Scientist: The starting design is an 86-residue minibinder against a bacterial PH domain-containing protein.

Target: MKSKVQLAPKEDIQLQSLVSTRRADDTLYGTYLATMTSRRIFAEDADGTLLFNYYLKDIDRAEVRESFWKGDGIRLLLHDGNDFVFKLMKDAIHEDAAAARRWVNTINQVLIIWRNQPTPRET

Starting design: MNKKQLFARTIRRVAKYSFSKIKRLGREDLSGEVDEMLEAVAEKLSFALDYNKDASDEEIEKIFDILEDKYIKKFNFFIEMEKAKR

Predicted complex (target, then binder):
């Protein structure tokens, strides 16, 4: 699965993975490609339709969401108090749960770096 | 059997196995854990369907049988952990 989202000039991909998460219509889980860049984190379906698109200014932090049954995933906490959870997947069967902590650490590092720089375009 | 029927059958098989086991063990206090496991199964089956949207019913059946076996084994491991707490 390849991203179909056109990136802004100088927007660099930091993380990318197949993920399992709640569908937009809330009917269980679907397959998405999640991408974190120097400006945002977004997820798209196979057609390139965005499930979500969160700019770094809207994200408070990331955490590991631990679950014995559902497997460890990533929780994005937004400044407005909402959150979004996704799981990293290798294929239809195999979760990449071990990568969840590395993703959380990287997301939080990118947020720290972004906060210590001049504000990008707000739109 | 179509993919919707396979989905329902897999959920029913895991549910019947797990609820029957906690009832036999006198551990119906674990029904919340079984419910959480069944949510996890449903989420995984849903992802697998979407990931394999072009697959045949037979191919989906094989994937669902693999997933069913994995959750039954994980449930039995969970039960052994619960027994060790006593």
């Amino acid at each position: 699965m390849k991203s179909k989202v056109q990136l802004a000039p100088k927007e660099d991909i930091q993380l990318q993975s197949l993920v399992s998460t709640r569908r937009a219509d809330d009917t269980l889980y679907g397959t998405y490609l999640a991408t974190m860049t120097s400006r945002r984190i977004f997820a798209e379906d196979a057609d390139g339709t965005l499930l979500f698109n969160y700019y770094l200014k809207d994200i408070d932090r990331a955490e590991v969401r631990e679950s014995f049954w559902k497997g460890d995933g990533i929780r994005l906490l937004l400044h407005d108090g909402n959150d979004f959870v996704f799981k990293l997947m290798k294929d239809a069967i195999h979760e990449d749960a071990a990568a969840a902590r590395r993703w959380v650490n990287t997301i939080n590092q990118v947020l720290i770096i972004w906060r210590n720089q001049p504000t990008p375009r707000e739109t | 059997m179509n993919k919707k029927q396979l989905f329902a059958r897999t959920i029913r098989r895991v549910a019947k196995y797990s609820f029957s086991k906690i009832k036999r063990l006198g551990r119906e206090d674990l029904s919340g854990e079984v419910d959480e496991m069944l949510e996890a199964v449903a989420e995984k089956l849903s992802f697998a369907l979407d990931y394999n949207k072009d697959a045949s019913d037979e191919e989906i059946e094989k994937i669902f049988d693999i997933l069913e076996d994995k959750y039954i084994k994980k449930f039995n491991f969970f039960i052994e952990m619960e027994k060790a707490k006593r």

How does it sit?

Colleague: Every structure and outcome here is computed rather than measured. The binder's helix 2 lies across the target's strands, with Phe47, Asp50 and Tyr51 gathered around target Thr31. Helices 2 and 3 flank the target loop bearing Phe68, Trp69 and Lys70, helix 3 also meets target Ile93, and helix 1 touches target Leu28.

Scientist: Does the binder variant with p.Met37Phe and p.Glu43Leu gain or lose affinity?

Colleague: It loses much of its predicted affinity. On helix 2, Met37 rested against target Trp69 and Glu43 formed a salt bridge with target Lys70. The variant cannot be placed reliably, so its contacts offer no explanation.

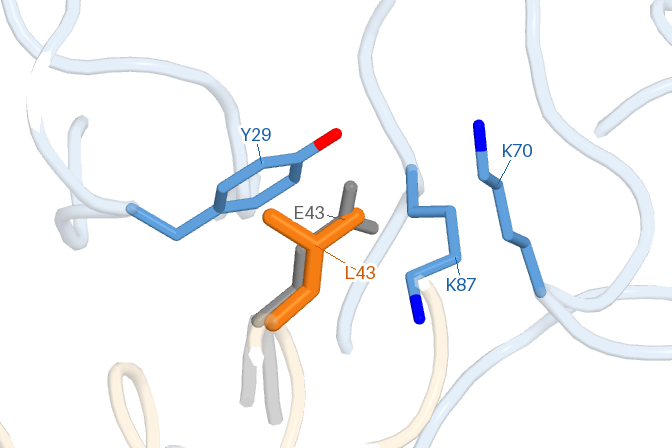
The p.Glu43Leu site near target Tyr29, Lys70 and Lys87, with the old side chain gray, the new one orange and target residues blue. Here and below, any dashes link polar atoms that lie close in one sampled model; the description keeps to bonds found in a majority of the models.

Scientist: Can p.Glu36Val with p.Phe47Val out-bind the incumbent, our best design so far?

Colleague: No, it is predicted to fall short. Val36 still meets target Trp69, but where Phe47 covered target Leu18, Ser20, Thr31, Met89 and Ala92, Val47 reaches only target Ile93. Valine is probably too small for that patch.

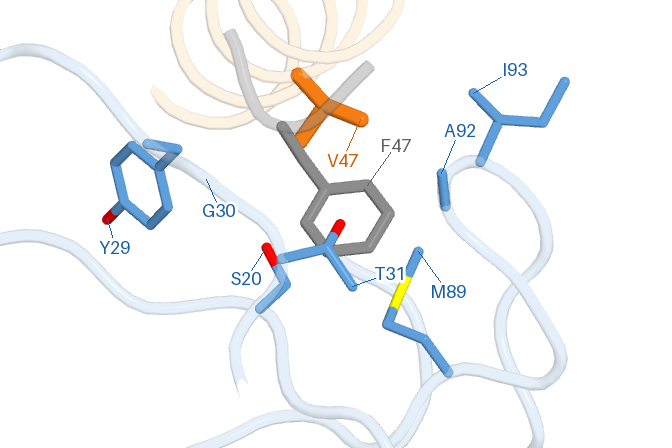
The p.Phe47Val site with target Ser20, Thr31, Met89, Ala92 and Ile93.

Scientist: Is p.Gly32Asp with p.Tyr51Met deleterious to binding?

Colleague: Yes, severely so in the prediction. Binder position 32 has no stable contact either way. Met51 keeps tyrosine's neighbours, target Leu18, Asp91 and Ala92, but loses its backbone hydrogen bond to target Thr31.

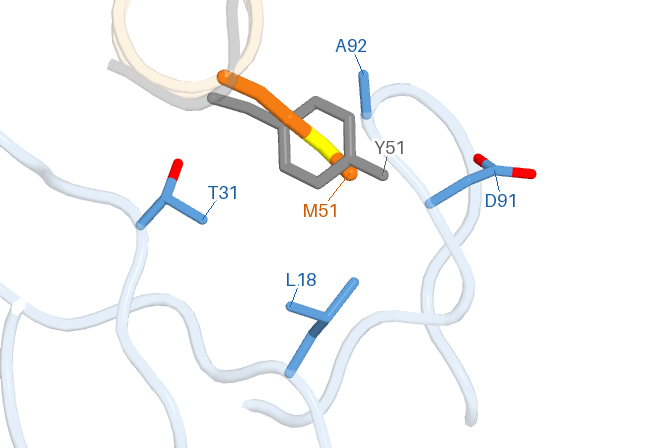
The p.Tyr51Met site with target Leu18, Thr31, Asp91 and Ala92.

Scientist: Explain whether p.Glu33Asn with p.Tyr51Met gains or loses affinity.

Colleague: Modelled affinity drops sharply. Asn33 on helix 2 still hydrogen-bonds to target Trp69, through its backbone, while Met51 lets go of target Leu18 and Thr31. A flexible chain may fit here less snugly than a flat ring.

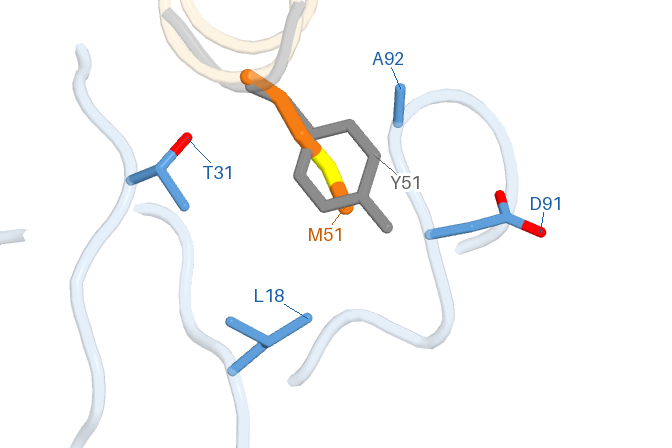
Target Leu18, Thr31, Asp91 and Ala92 around p.Tyr51Met.

Scientist: Can p.Phe7Leu with p.Asp50Leu out-bind the incumbent?

Colleague: No, it is expected to fall far short. Leu7 on helix 1 only grazes target Leu28. Asp50 paired with target Arg23 and hydrogen-bonded to the backbone and side chain of target Thr31, none of which a leucine side chain can do.

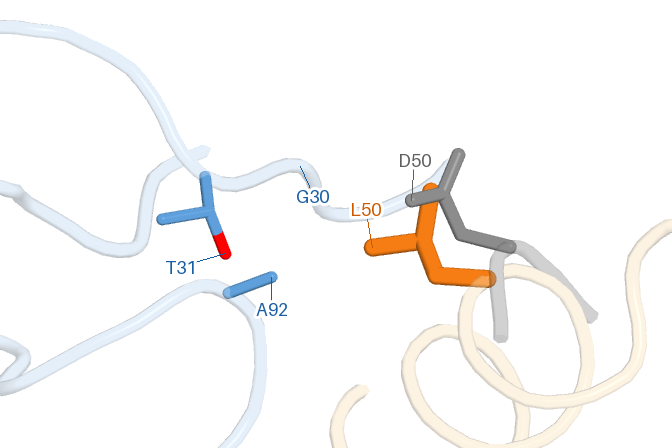
The p.Asp50Leu site with target Gly30, Thr31 and Ala92, the old binder laid onto the new pose.

Scientist: Is p.Asp50Asn with p.Lys74Val deleterious?

Colleague: Yes, predicted binding is far weaker. Asn50 stays against target Gly30 but loses the salt bridge and hydrogen bonds, suggesting that aspartate's shape is not enough without its charge. Val74 on helix 3 also drops a hydrogen bond to the backbone of target Phe68, so the blame may be shared.

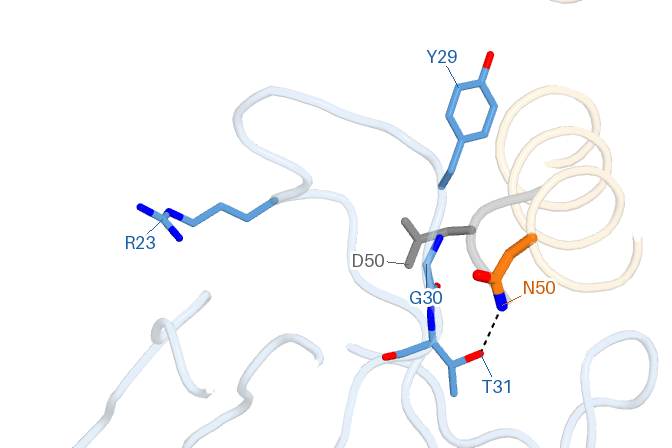
The p.Asp50Asn site with target Arg23, Tyr29, Gly30 and Thr31.

Scientist: Does p.Glu43Asp with p.Tyr51Met gain or lose affinity?

Colleague: It loses heavily in the prediction. Asp43 keeps the charge but seems too short to reach target Lys70. Met51 retains the backbone bond to target Thr31 this time, so keeping that bond does not rescue the variant.

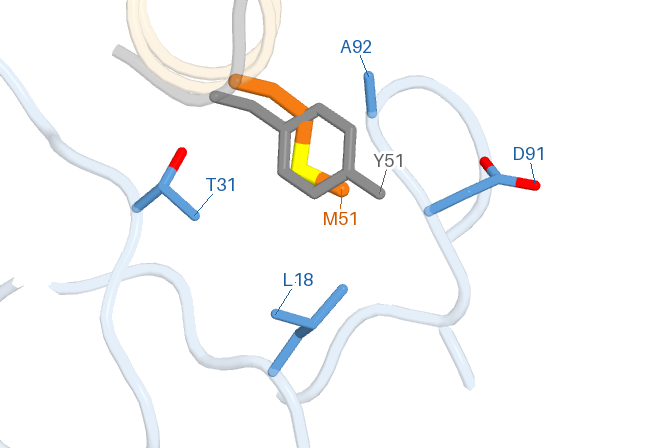
The p.Tyr51Met substitution beside target Leu18, Thr31, Asp91 and Ala92.

Scientist: Can p.Ser46Tyr with p.Phe78Lys out-bind the incumbent?

Colleague: No, its computed binding is weaker. On helix 2, Tyr46 loses the small serine's hydrogen bond to the backbone of target Tyr29. Lys78 on helix 3 still lies against target Phe68 and Trp69, though a charged chain probably suits those rings less than phenylalanine does.

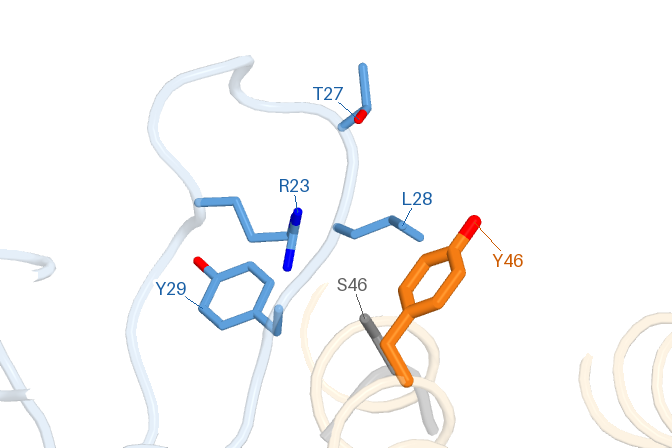
The p.Ser46Tyr site with target Arg23, Thr27, Leu28 and Tyr29.

Scientist: Is p.Ala40Ser with p.Glu43Phe deleterious?

Colleague: Yes, strongly, as modelled. Ser40 on helix 2 adds a hydrogen bond to the backbone of target Trp69, and Phe43 touches target Ser20, Tyr29 and Lys87. The salt bridge to target Lys70 is gone, however, which may outweigh both.

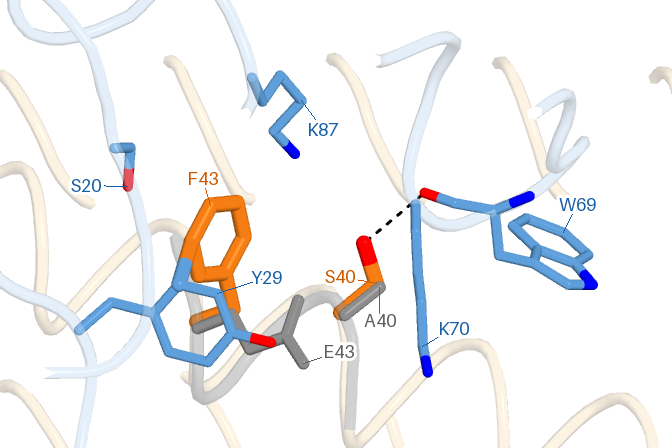
The p.Glu43Phe and p.Ala40Ser sites with target Ser20, Tyr29, Trp69, Lys70 and Lys87.

Scientist: Explain whether the binder gains or loses affinity with p.Ser31Ala and p.Lys70Gln.

Colleague: It gains predicted affinity and becomes the incumbent, carrying both substitutions forward. The contacts do not explain why. Position 31 on helix 2 has no lasting target contact. On helix 3, the binder's own Lys70 only brushed target Ile93 and His94, and Gln70 brushes just the former.

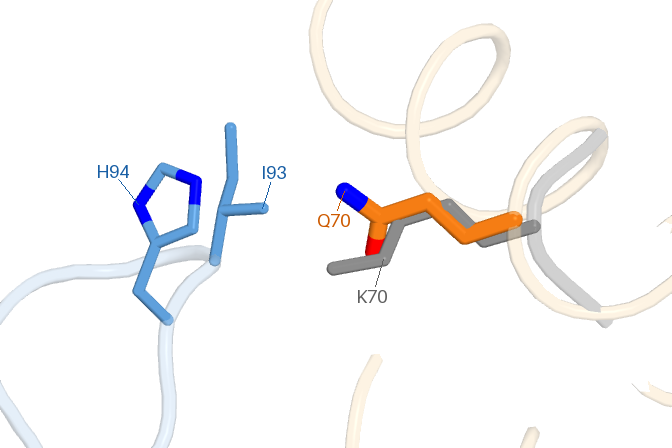
The binder's p.Lys70Gln site with target Ile93 and His94.

Scientist: Can p.Glu33Leu with p.Tyr71Phe out-bind this new incumbent?

Colleague: No, it is predicted to fall short. Leu33 keeps a backbone hydrogen bond to target Trp69 but loses the one from glutamate's side chain, a plausible cost. Position 71 on helix 3 only skims that tryptophan with either ring.

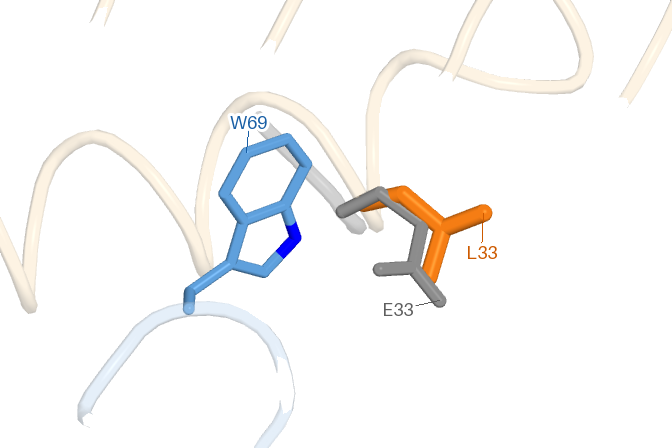
The p.Glu33Leu site with target Trp69.

Scientist: Is p.Lys44Asn with p.Leu67Ile deleterious?

Colleague: No, it is predicted to be advantageous, and both substitutions join the incumbent. Lys44 on helix 2 engaged target Met89, Ile93 and Glu95, whereas Asn44 hydrogen-bonds to target Lys87. Ile67 on helix 3 stays against target Ile93. Binder Phe47 now reaches target Val19, and Gln70 bonds to the backbone of target Ile93. The helices may settle better, though neither substitution can be credited alone.

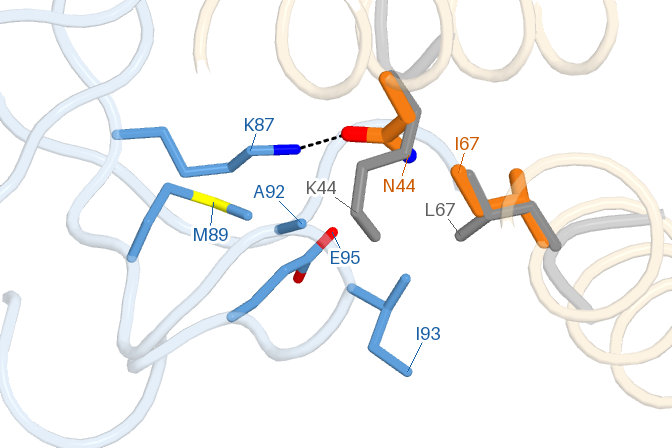
The p.Lys44Asn and p.Leu67Ile sites with target Lys87, Met89, Ile93 and Glu95.

Scientist: Does p.Phe7Met with p.Tyr51Met gain or lose affinity?

Colleague: It loses modelled affinity. Met7 hardly reaches target Leu28, and Met51 gives up target Leu18 while keeping its backbone bond. Each swap of a ring for a chain thins a hydrophobic contact.

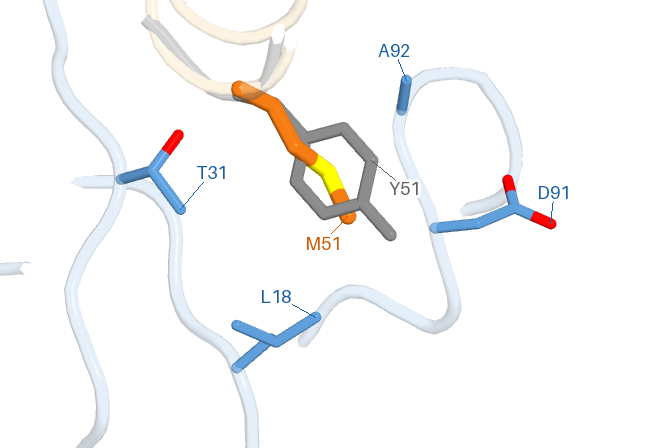
Target Leu18, Thr31, Asp91 and Ala92 beside p.Tyr51Met.

Scientist: Can p.Lys4Glu with p.Phe7Met out-bind the incumbent?

Colleague: No, the prediction is roughly a tie, so the incumbent stays. Position 4 on helix 1 has no steady partner, and Met7 leaves target Leu28. That contact looks dispensable, which points to p.Tyr51Met as the previous variant's likelier problem.

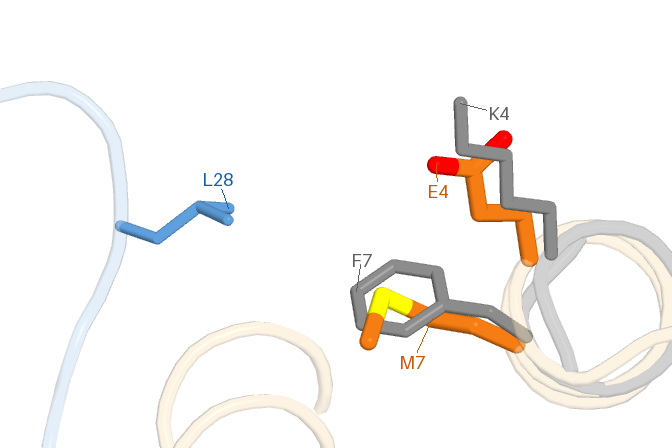
The p.Phe7Met and p.Lys4Glu sites with target Leu28.

Scientist: Is p.Lys21Tyr with p.Tyr51Met deleterious?

Colleague: Yes, it is expected to weaken binding. Position 21 on helix 1 makes no stable contact before or after. Met51 loses target Thr31, and binder Phe47 loses target Val19, so Tyr51 may help seat its aromatic neighbour.

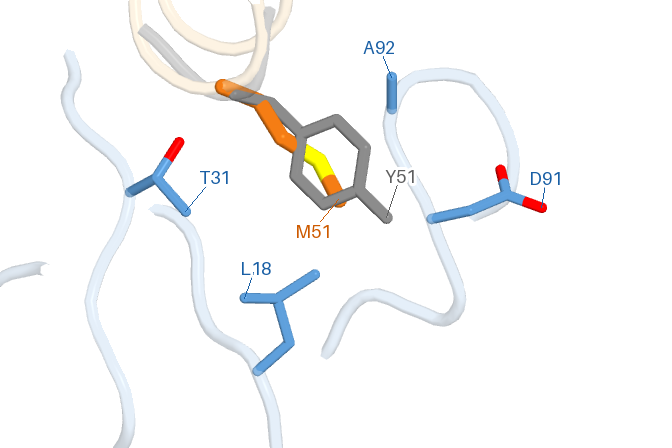
The p.Tyr51Met site among target Leu18, Thr31, Asp91 and Ala92.

Scientist: Explain whether p.Met37Tyr with p.Phe47Gln gains or loses affinity.

Colleague: Computed affinity falls steeply, and the binder shifts position. Tyr37 still meets target Trp69, but Gln47 trades phenylalanine's whole patch for target Ile93. A polar amide probably anchors poorly on that largely nonpolar surface.

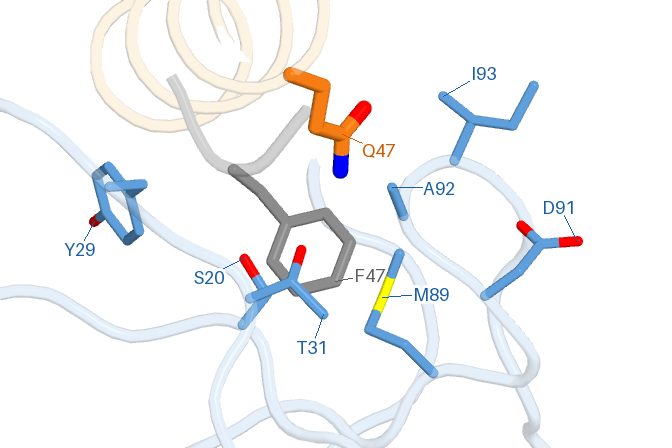
The p.Phe47Gln site with target Ser20, Thr31, Met89, Ala92 and Ile93.

Scientist: Can p.Asn52Tyr with p.Phe77Tyr out-bind the incumbent?

Colleague: No, predicted binding is about level, and neither is kept. Tyr52, in a binder loop, settles against target Ala92, while Tyr51 loses some contact with target Thr31. Tyr77 on helix 3 preserves the contact with target Phe68, so its hydroxyl appears tolerated.

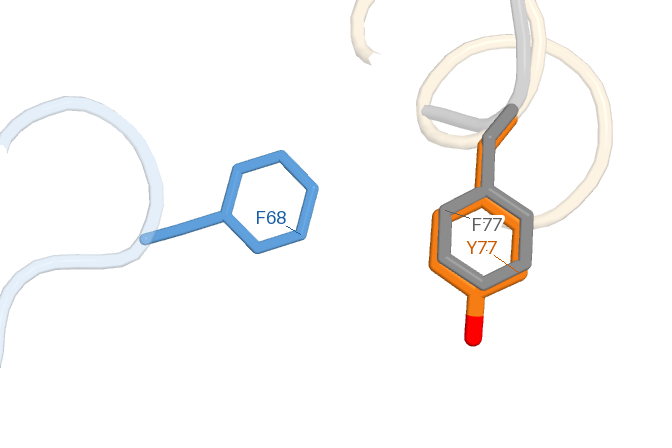
The p.Phe77Tyr site with target Phe68.

Scientist: Is p.Lys16Thr with p.Tyr51Met deleterious?

Colleague: Yes, in the prediction. Position 16 on helix 1 has no regular target partner. Met51 loses target Leu18 and Phe47 loses target Val19, again suggesting that the tyrosine ring matters.

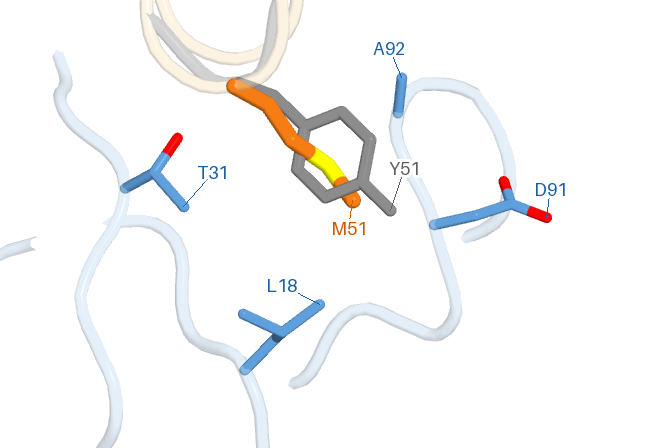
A close view of p.Tyr51Met with target Leu18, Thr31, Asp91 and Ala92.

Scientist: Does p.Phe47Ser with p.Met81Ile gain or lose affinity?

Colleague: It loses predicted affinity. Ser47 hydrogen-bonds to target Ser20 and the backbone of target Gly30, but these bonds probably cannot replace a buried ring. Ile81 on helix 3 also loses methionine's contact with target Phe68.

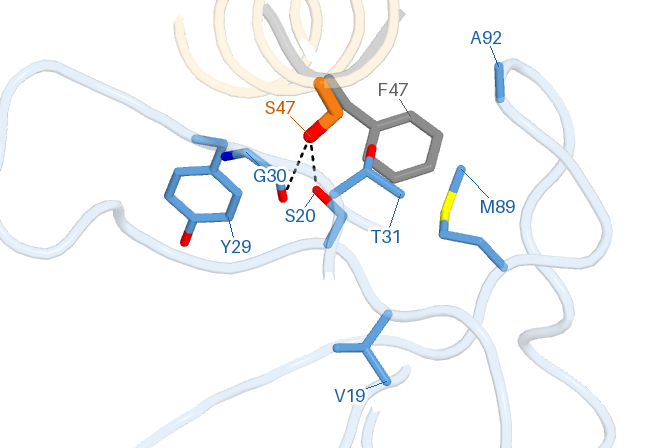
The p.Phe47Ser site with target Val19, Ser20, Gly30, Thr31 and Met89.

Scientist: Which design is best overall?

Colleague: The one carrying p.Ser31Ala, p.Lys44Asn, p.Leu67Ile and p.Lys70Gln. It is predicted to bind far better than the start, with a confidently modelled interface.

Final design: MNKKQLFARTIRRVAKYSFSKIKRLGREDLAGEVDEMLEAVAENLSFALDYNKDASDEEIEKIFDIIEDQYIKKFNFFIEMEKAKR

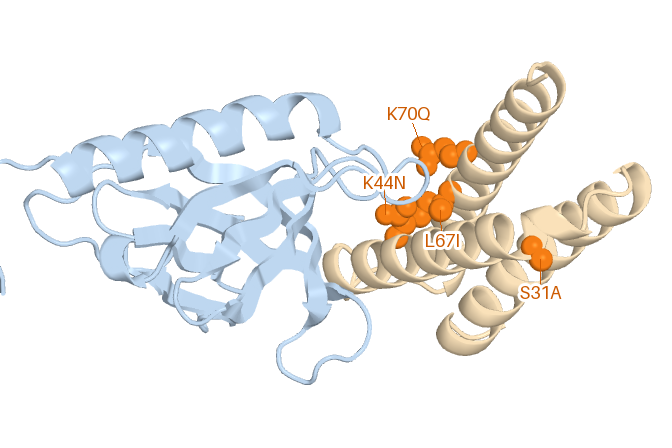
The final complex, with the target pale blue, the binder pale orange and side chains that differ from the start as orange spheres.

Scientist: What does this target want from a binder?

Colleague: Substitutions came in pairs, so single-position lessons are inferences. On helix 2, the predictions favor aromatic rings at 47 and 51 over target Leu18, Thr31 and Ala92, aspartate at 50 to hydrogen-bond with target Thr31, and glutamate at 43 to reach target Lys70. They favor small, polar Ser46 beside target Tyr29, and Glu33, Met37 and the hydrophobic face of helix 3 around target Phe68 and Trp69. Binder Asn44 with Ile67, and Ala31 with Gln70, are favored as pairs.

The predictions argue against small or polar residues at binder position 47, methionine at 51, removing the charge at 50, and shortening or neutralizing Glu43.